The target was a sulfite reductase from an unclassified Thermopetrobacter, or possibly one domain of it, and the binder was a 125-residue nanobody.

Target sequence: MPTTIQHIIHPGATSDTPEFPDAPPEWSPAMAVERAKELGIEMTDEIREVIRVLQGAYRDEPEPPLRRLHDALEGRFAKQGGVKHLYAVFGRGPITAGCYLAGLQPPAGAVDQGFGSVA

Starting nanobody: QVQLQESGGGLVQAGGSLRLSCAASGRTSRIHKMGWFRQAPGKEREFVAAIILIVDNTKYVDSVKGRFTISRDNSKNTVYLEMNSLKPEDTAVYYCGAITDPFALHDYLSAVDYWGQGTQVTVSS

In silico complex, binder last:
């Protein structure tokens, strides 16, 4: 197992074509792996694609509405069964869990997210 | 900017139960994770339980699994620790900790930004 996976092993996964072109400033692939472990989720290529889709949506719109994220995931994964498929893959709501893995704040109206939220 | 106040500690016989509360005030919307920690006399503070608020995920130290439950009430900005089947070894000052850095990694104790003052739990044999 190469030591580069956690944070510096492939620091620019590529210096020419970064695996996560829309990542937030302090986010790293290693952070996503650790967060997946916290949630009991296997970090697969499909989960990495969910992260990329969500990060891209936030680059296009800094506070995207829940519907925008749902539609982005539904479209990207339509052949696999859309968001219902992703619910099974994550074992929980894929937008909130995906945002957690992606270093993003989930939109208002997602499932109960923190203090001050309407329950 | 965040203030935490614990309550619910006390003296209880072994096998008994207590429920601790941690009320958060101030800039509570910035809190990412909340945790319970404890410090027995002469020992270092140790992790007990945590909750990742946005995904409602919980973690426990092995010695309390099945006996303690962390939960939250977002409308009251409060986190709870329900402690059942208490043992004398659970005797400690219990602290609530808040983590506001959304990029903090898995080590809960070192990531705490704000601490409460603590509440004493004493379990008599």
């Amino acid at each position: 197992m190469p030591t580069t996976i956690q944070h510096i092993i492939h620091p620019g996964a590529t210096s020419d074509t970064p695996e996560f072109p829309d990542a937030p400033p302090e986010w790293s692939p290693a952070m996503a792996v650790e967060r997946a472990k916290e949630l009991g989720i296997e970090m697969t290529d499909e989960i990495r694609e969910v992260i990329r889709v969500l990060q891209g949506a936030y680059r296009d719109e800094p506070e995207p509405p829940l519907r925008r994220l749902h539609d982005a995931l539904e479209g990207r994964f339509a052949k696999q069964g859309g968001v219902k498929h992703l619910y099974a893959v994550f074992g929980r709501g894929p937008i909130t869990a995906g945002c957690y893995l992606a270093g993003l704040q989930p939109p208002a109206g997602a499932v109960d997210q923190g203090f001050g939220s309407v329950a | 900017q965040v203030q935490l106040q614990e309550s619910g500690g006390g003296l209880v016989q072994a096998g008994g139960s207590l429920r601790l509360s941690c009320a958060a005030s101030g800039r509570t919307s910035r809190i990412h994770k909340m945790g319970w920690f404890r410090q027995a006399p002469g020992k270092e503070r140790e992790f007990v339980a945590a909750i990742i608020l946005i995904v409602d995920n919980t973690k426990y130290v092995d010695s309390v699994k099945g006996r303690f439950t962390i939960s939250r009430d977002n409308s009251k900005n409060t986190v709870y620790l329900e402690m059942n089947s208490l043992k004398p070894e659970d005797t400690a000052v219990y602290y609530c900790g808040a983590i506001t850095d959304p990029f903090a990694l898995h080590d809960y104790l070192s990531a705490v930004d704000y601490w409460g003052q603590g509440t004493q739990v004493t379990v008599s044999s």

The site combined helical target residues, including Met31, Arg35, Glu38, Leu39 and Tyr100, with loop residues around Pro24 to Trp27, Arg92, Gly103 to Pro106 and Val111 to Phe115. Numbering is sequential along each chain and follows no antibody scheme. All structures and binding effects were computed, and would need to be confirmed by experiment. Each variant was built on the best design so far, called the reference, and compared with it.

## Variant 1

Asn57Leu + Pro102Ile changed CDR2 and CDR3. Binder Asn57 had hydrogen-bonded to target Arg92 and the Glu38 backbone and rested on Leu39, while the backbone of binder Pro102 bonded to target Arg35. Once the pair was adopted, the binder was predicted to bind far more tightly, and this became the reference.

Leu57 lay against target Glu38, and Ile102 kept the backbone bond while reaching target Leu104. Added nonpolar contact may have outweighed the lost hydrogen bonds, including one from binder Tyr108 to target Glu38, but neither replacement was tested alone.

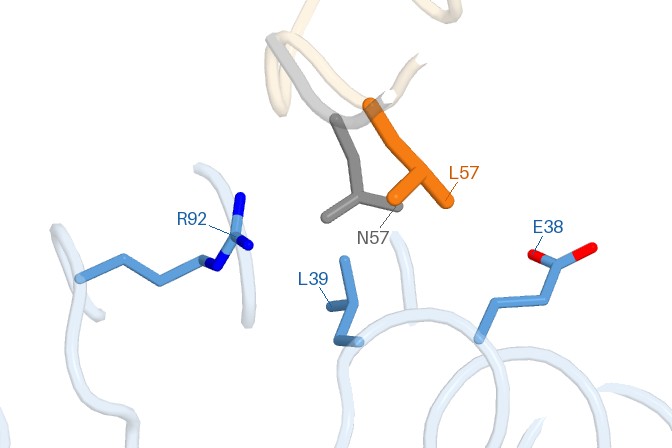
Asn57Leu, with the old side chain in gray, the new one in orange and target Glu38, Leu39 and Arg92 in blue. Each close-up shows one of several predicted models, with close polar atoms joined by dashes; the discussion ignores those that don't recur across predictions.

## Variant 2

His32Phe + Ile54Ser replaced a CDR1 residue that touched target Tyr100 and a CDR2 residue that touched both Tyr100 and Pro106. In silico, the pair raised affinity for the target, and both replacements were carried forward.

Phe32 stayed on Tyr100, Ser54 only grazed target Thr96, Pro106 and Val111, and binder Ser29 gained a backbone hydrogen bond to target Gln105. A less polar ring and a smaller CDR2 side chain may together have let CDR1 settle against the target.

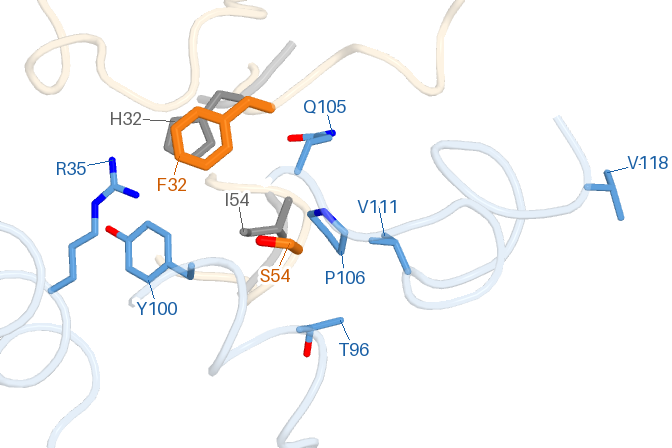
Ile54Ser and His32Phe, with target residues including Thr96, Tyr100, Gln105, Pro106 and Val111.

## Variant 3

Phe32Asn + Ser54Ile exchanged the ring on target Tyr100 for an amide and restored isoleucine where serine had skimmed target Pro106. For predicted binding, the combination was harmful, and the reference stood.

Ile54 regained its earlier contacts, but Asn32 left Tyr100 to hydrogen-bond with target Gln105, which lost its bond to binder Ser29. Binder His106 gained a bond to target Glu34, while binder Lys33 approached the like-charged target Arg35. Losing the aromatic contact and rearranging CDR1 plausibly cost more than the new bonds returned.

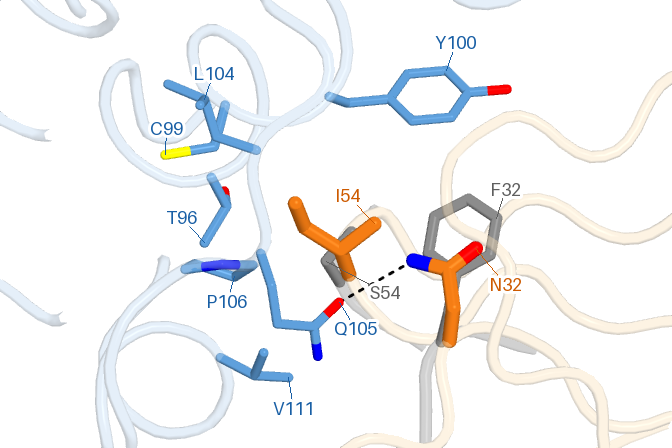
Ser54Ile and Phe32Asn, with target residues including Tyr100, Gln105 and Pro106.

## Variant 4

Ile31Thr + Phe103Trp altered a CDR1 residue whose backbone bonded to target Gln105, and the CDR3 ring nestled among target Pro24, Glu26, Trp27, Met31 and Gly103. Relative to the reference, the pair greatly weakened the modelled association and was dropped.

Trp103 gained a hydrogen bond to Glu26 but lost Pro24, and binder positions 29 and 31 both lost their backbone bonds to Gln105. Either a poor fit of the larger ring or the loosening of CDR1 could have been responsible.

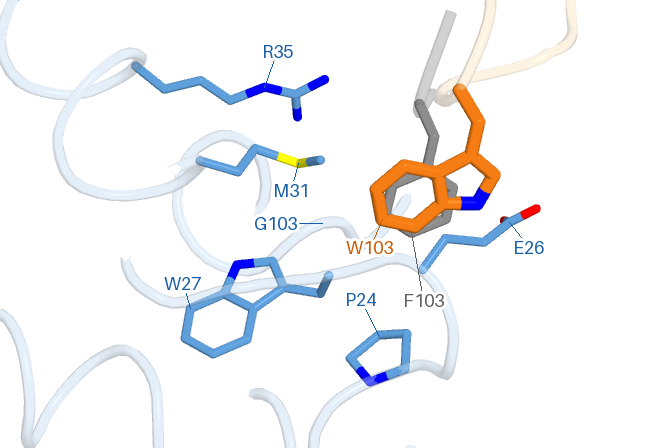
Phe103Trp among target Pro24, Glu26, Trp27, Met31, Arg35 and Gly103.

## Variant 5

Ile52Gly + Leu57Lys + Ile102Met changed three aliphatic residues: Ile52 of CDR2 on target Tyr100, Leu57 on target Glu38, and Ile102 along target Gly103 to Gln105. Assuming the binder acquired all three, the complex was expected to be far less stable, so none was kept.

The variant could not be placed reliably on the target, leaving no contacts to interpret. Glycine may have removed support for Tyr100, but that was conjecture.

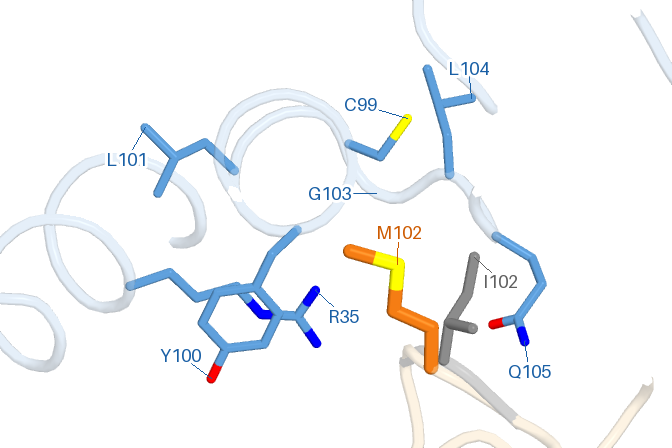
Ile102Met, with the variant laid onto the earlier design's pose, near target residues including Arg35, Tyr100 and Gly103 to Gln105.

## Variant 6

Leu57Phe + Ile102Trp + Phe103Asn placed rings at the contacts with target Glu38 and Gly103 to Gln105, and removed the ring beside target Trp27. With these adopted, the binder was predicted to bind far more loosely, and the reference was retained.

Phe57 added target Leu39, Trp102 shifted from target Gly103 toward Pro106, and binder Leu105 met target Met31. Asn103, however, held only Met31. A small amide probably could not fill the space left by phenylalanine, although the new rings may also have contributed.

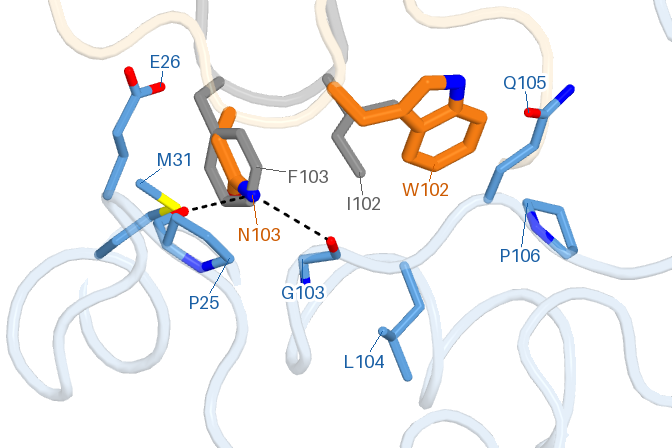
Ile102Trp and Phe103Asn, with target Pro25, Glu26, Met31 and Gly103 to Pro106.

## Variant 7

Ile31Leu + Ser54Ala made conservative changes at a residue bonded through its backbone to target Gln105 and another lightly touching target Thr96, Pro106 and Val111. In silico, the pair left affinity about the same, and it was not carried forward.

Leu31 preserved the backbone bond, and Ala54 sat against Pro106. Both positions appeared to tolerate a side chain of similar size.

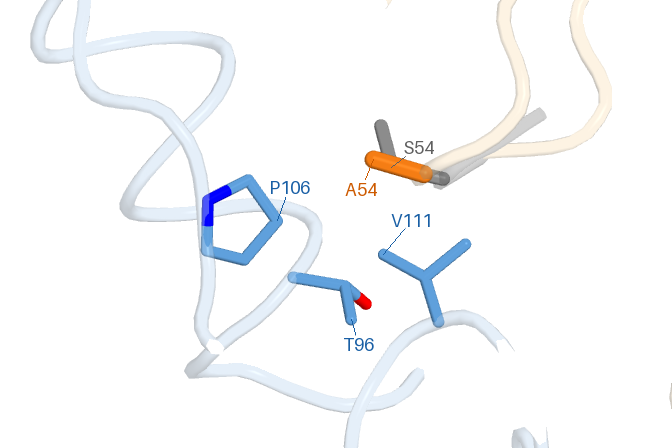
Ser54Ala beside target Thr96, Pro106 and Val111.

## Variant 8

Ser29Asp + Leu57Arg + His106Trp touched all three CDRs. Ser29 had bonded to target Gln105 and Leu57 had leaned on target Glu38, whereas His106 had no lasting partner. For computed binding, the set was detrimental, and it was discarded.

Asp29 kept the backbone bond and added target Ala108, Arg57 lay along target Glu38 and Leu39, and Trp106 remained unengaged. These contacts did not explain the decline, though stripping water from new charges was a possible cost.

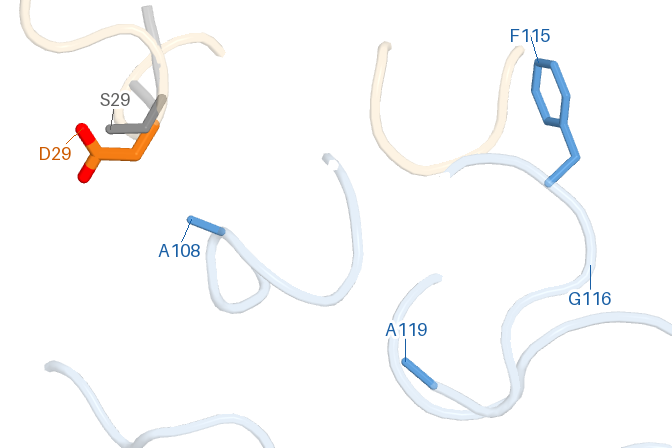
Ser29Asp with target Ala108, Phe115, Gly116 and Ala119.

## Variant 9

Phe32Ser + Leu57Arg + Lys59Val replaced the ring on target Tyr100 and two CDR2 residues at target Glu38, which Lys59 only brushed. Relative to the reference, the set sharply weakened the predicted association and was not kept.

Arg57 formed a salt bridge with Glu38, Val59 made no persistent contact, and Ser32 left Tyr100, scarcely reaching target Gln105. The missing ring was a likely cause, as in variant 3, and the salt bridge did not make up for the losses.

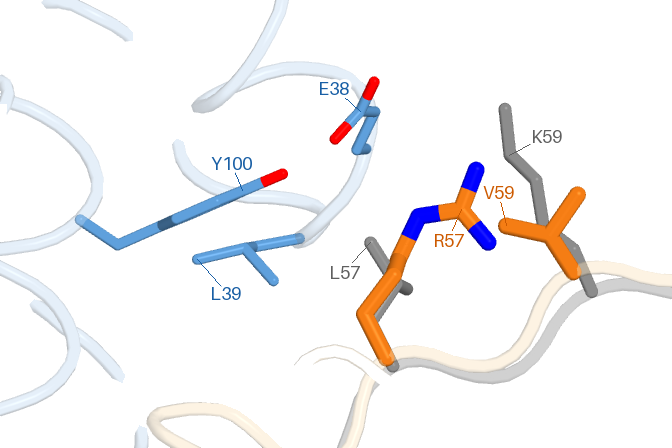
Leu57Arg and Lys59Val near target Glu38, Leu39 and Tyr100.

## Variant 10

Ser54Thr + Ile102Ser enlarged the residue skimming target Pro106 and shrank the one lying along target Gly103, Leu104 and Gln105. Assuming both were acquired, the complex was expected to be much less stable, so the reference stayed.

Thr54 settled on target Pro106 and Val111. Ser102 retained the backbone bond to target Arg35 but lost all its packing, suggesting that this position needed a nonpolar side chain as well. An effect of Thr54 could not be excluded.

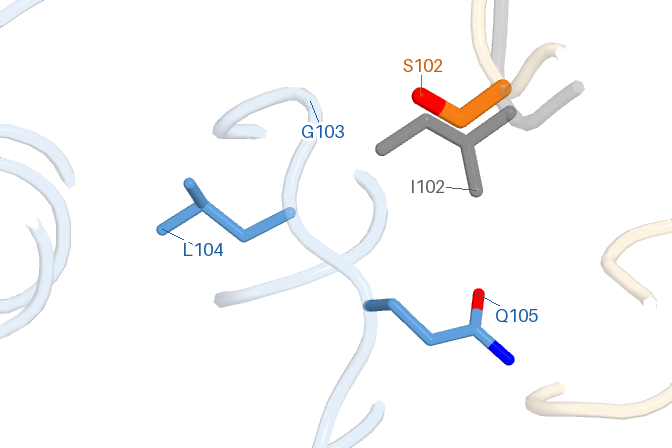
Ile102Ser beside target Gly103, Leu104 and Gln105.

## Variant 11

Ser29Tyr + Phe32Tyr + Ile102Val changed the residues contacting target Gln105, Tyr100 and Gly103 to Gln105, respectively. Once these were adopted, the binder was predicted to bind about as before, and the reference was unchanged.

Tyr29 kept its backbone bond and reached target Ala108, while Tyr32 stayed on Tyr100 and hydrogen-bonded to target Arg35. Val102 still bonded to Arg35 but rested only against Gln105. Gains in CDR1 may have offset the loss in CDR3, or each change may have mattered little.

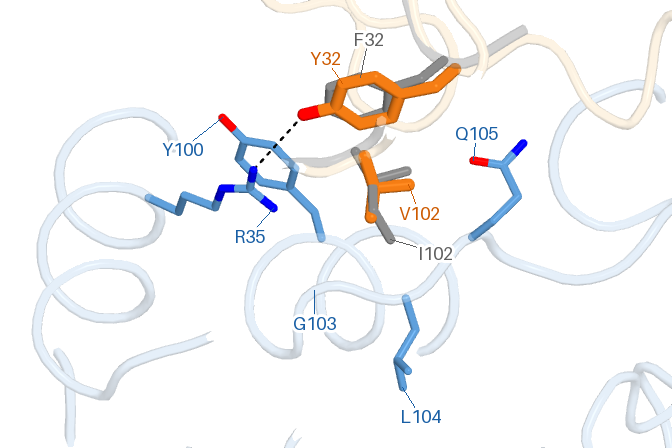
Ile102Val and Phe32Tyr, with target Arg35, Tyr100 and Gly103 to Gln105.

## Variant 12

Ile52Gly + Phe103Tyr removed a side chain from against target Tyr100 and added a hydroxyl to the ring beside target Trp27 and Met31. In silico, the pair lowered affinity substantially, and it was set aside.

Tyr103 kept the ring's contacts and bonded to the target Gly103 backbone, and binder His106 met target Glu34. Gly52 lost Tyr100, however, and binder Val55 lost its backbone bond to target Arg92. This pointed to a loosened CDR2, without clearing Tyr103 of a role.

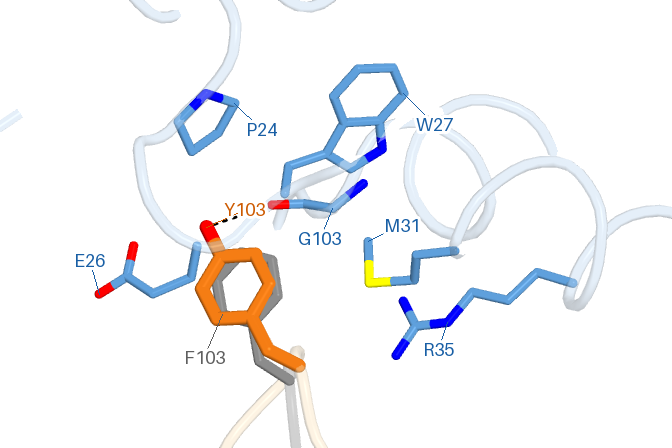
Phe103Tyr among target Pro24, Glu26, Trp27, Met31, Arg35 and Gly103.

## Variant 13

Phe32Leu + Ile52Tyr swapped the aromatic and aliphatic character of two residues that both touched target Tyr100. For modelled binding, the swap was very harmful, and neither replacement was retained.

Tyr52 held Tyr100, joined by binder Leu105, but Leu32 moved to target Gln105 and Pro106. Binder Ser29 and Ile102 both lost their contacts with Gln105. The larger residue at 52 may have crowded the site, while leucine at 32 seemed a poor substitute for a ring.

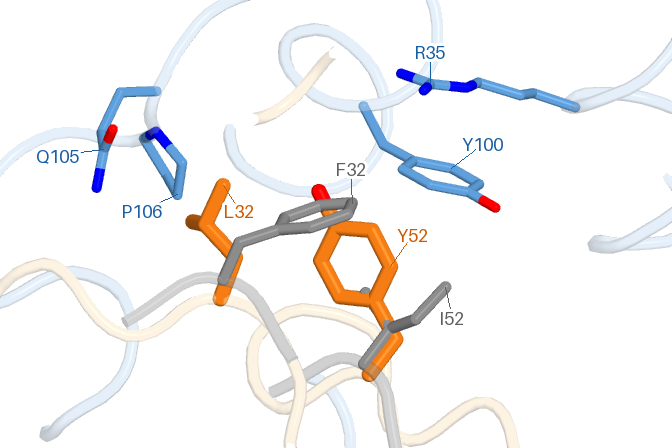
Phe32Leu and Ile52Tyr, with target Arg35, Tyr100, Gln105 and Pro106.

## Variant 14

Leu53Trp + Leu57Asn enlarged the CDR2 residue on target Phe115 and restored the starting asparagine beside target Glu38. Relative to the reference, the pair severely weakened the computed association and was rejected.

Trp53 lost Phe115 and only glanced off target Val111. Asn57 touched target Leu39 without recovering its original hydrogen bonds. Tryptophan was perhaps too bulky to take leucine's place, though the reversion may have shared the cost.

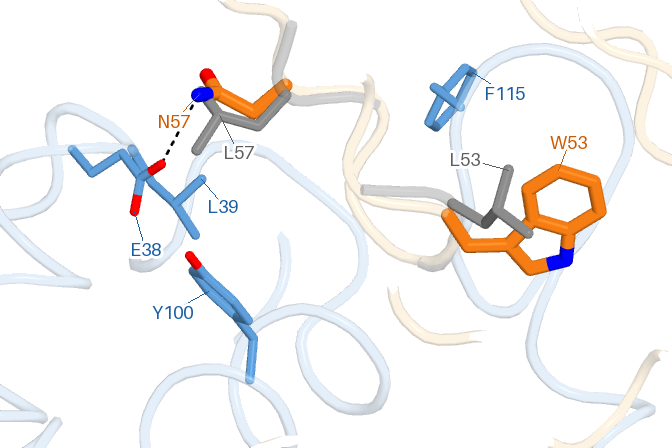
Leu57Asn and Leu53Trp, with target Glu38, Leu39, Tyr100 and Phe115.

## Variant 15

Arg30Asn + Ile52Val + Leu105Gly shortened a side chain in each CDR. Arg30 had brushed target Gln105, Ile52 had rested on target Tyr100, and binder Leu105 had no consistent contact. Assuming the binder acquired these, the complex was expected to be more stable, and the variant became the reference.

Val52 kept Tyr100, Asn30 remained marginal and Gly105 stayed unengaged, so the contacts did not explain the gain. Trimming bulk may have eased the fit of the loops.

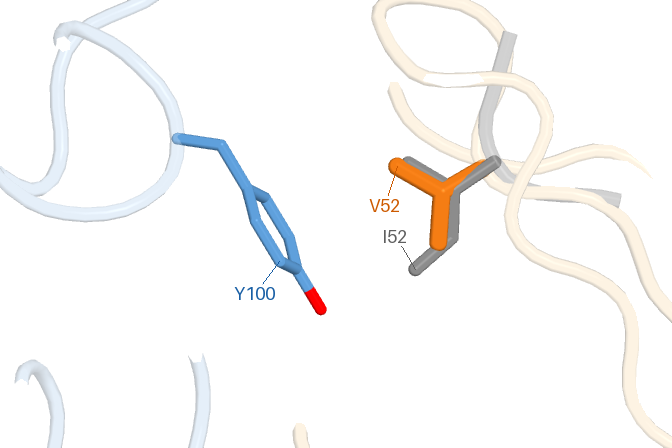
Ile52Val beside target Tyr100.

## Variant 16

Phe32Trp + Leu57Tyr + Ala104Val enlarged three residues. Phe32 had touched target Tyr100, Leu57 by now spanned target Glu38, Leu39 and Tyr100, and Ala104 of CDR3 grazed target Arg35. With these adopted, the binder was predicted to bind more loosely, and the reference held.

Trp32 kept Tyr100 and extended to target Gln105, which lost its contacts with binder Ile31 and Ile102. Tyr57 retained only Glu38, and Val104 made no stable contact. The larger rings probably disturbed an already close fit.

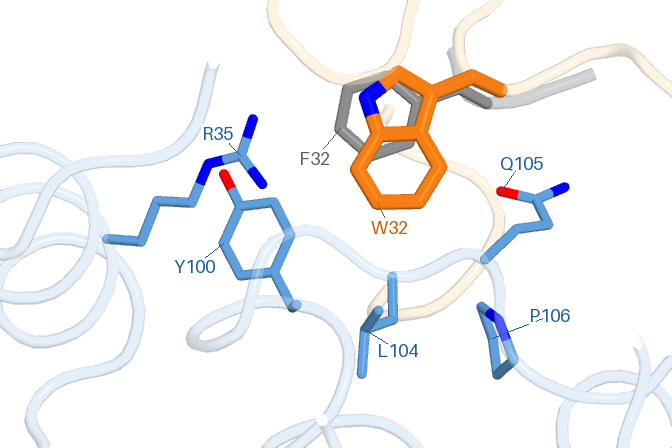
Phe32Trp with target Arg35, Tyr100, Leu104, Gln105 and Pro106.

## The resulting design

The best design was variant 15, which carried Arg30Asn + His32Phe + Ile52Val + Ile54Ser + Asn57Leu + Pro102Ile + Leu105Gly. Its interface was confidently modelled, and it was predicted to bind far better than the starting nanobody.

Final sequence: QVQLQESGGGLVQAGGSLRLSCAASGRTSNIFKMGWFRQAPGKEREFVAAIVLSVDLTKYVDSVKGRFTISRDNSKNTVYLEMNSLKPEDTAVYYCGAITDIFAGHDYLSAVDYWGQGTQVTVSS

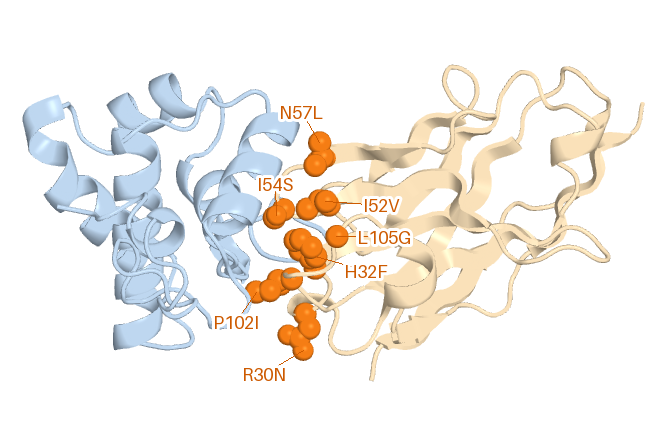
The whole final complex, with the target in pale blue, the binder in pale orange and side chains that differ from the start as orange spheres.

The predictions favored a close, largely nonpolar fit around target Tyr100, made by binder Phe32, Val52, Val55 and Leu57, with a small serine or alanine at 54. In CDR3 they favored Ile102 along target Gly103 to Gln105, and Phe103 among target Pro24, Glu26, Trp27 and Met31. Binder Leu53 and framework Asn77 and Val79 covered target Phe115, while framework Arg72 formed a salt bridge with target Asp112. Backbone hydrogen bonds tied binder positions 29 and 31 to target Gln105, 55 to Arg92, and 102 to Arg35.

Because replacements always came in groups, these preferences remained inferences. Tyrosine at 32 and valine at 102 were tolerated in combination. The predictions disfavored variants with a nonaromatic residue at 32, glycine at 52, a positive charge at 57, a small polar residue at 102 or 103, or tryptophan at 32, 53, 102 or 103. Overall, they favored preserving well-fitted packing and backbone bonds over adding bulk or new side-chain polar bonds.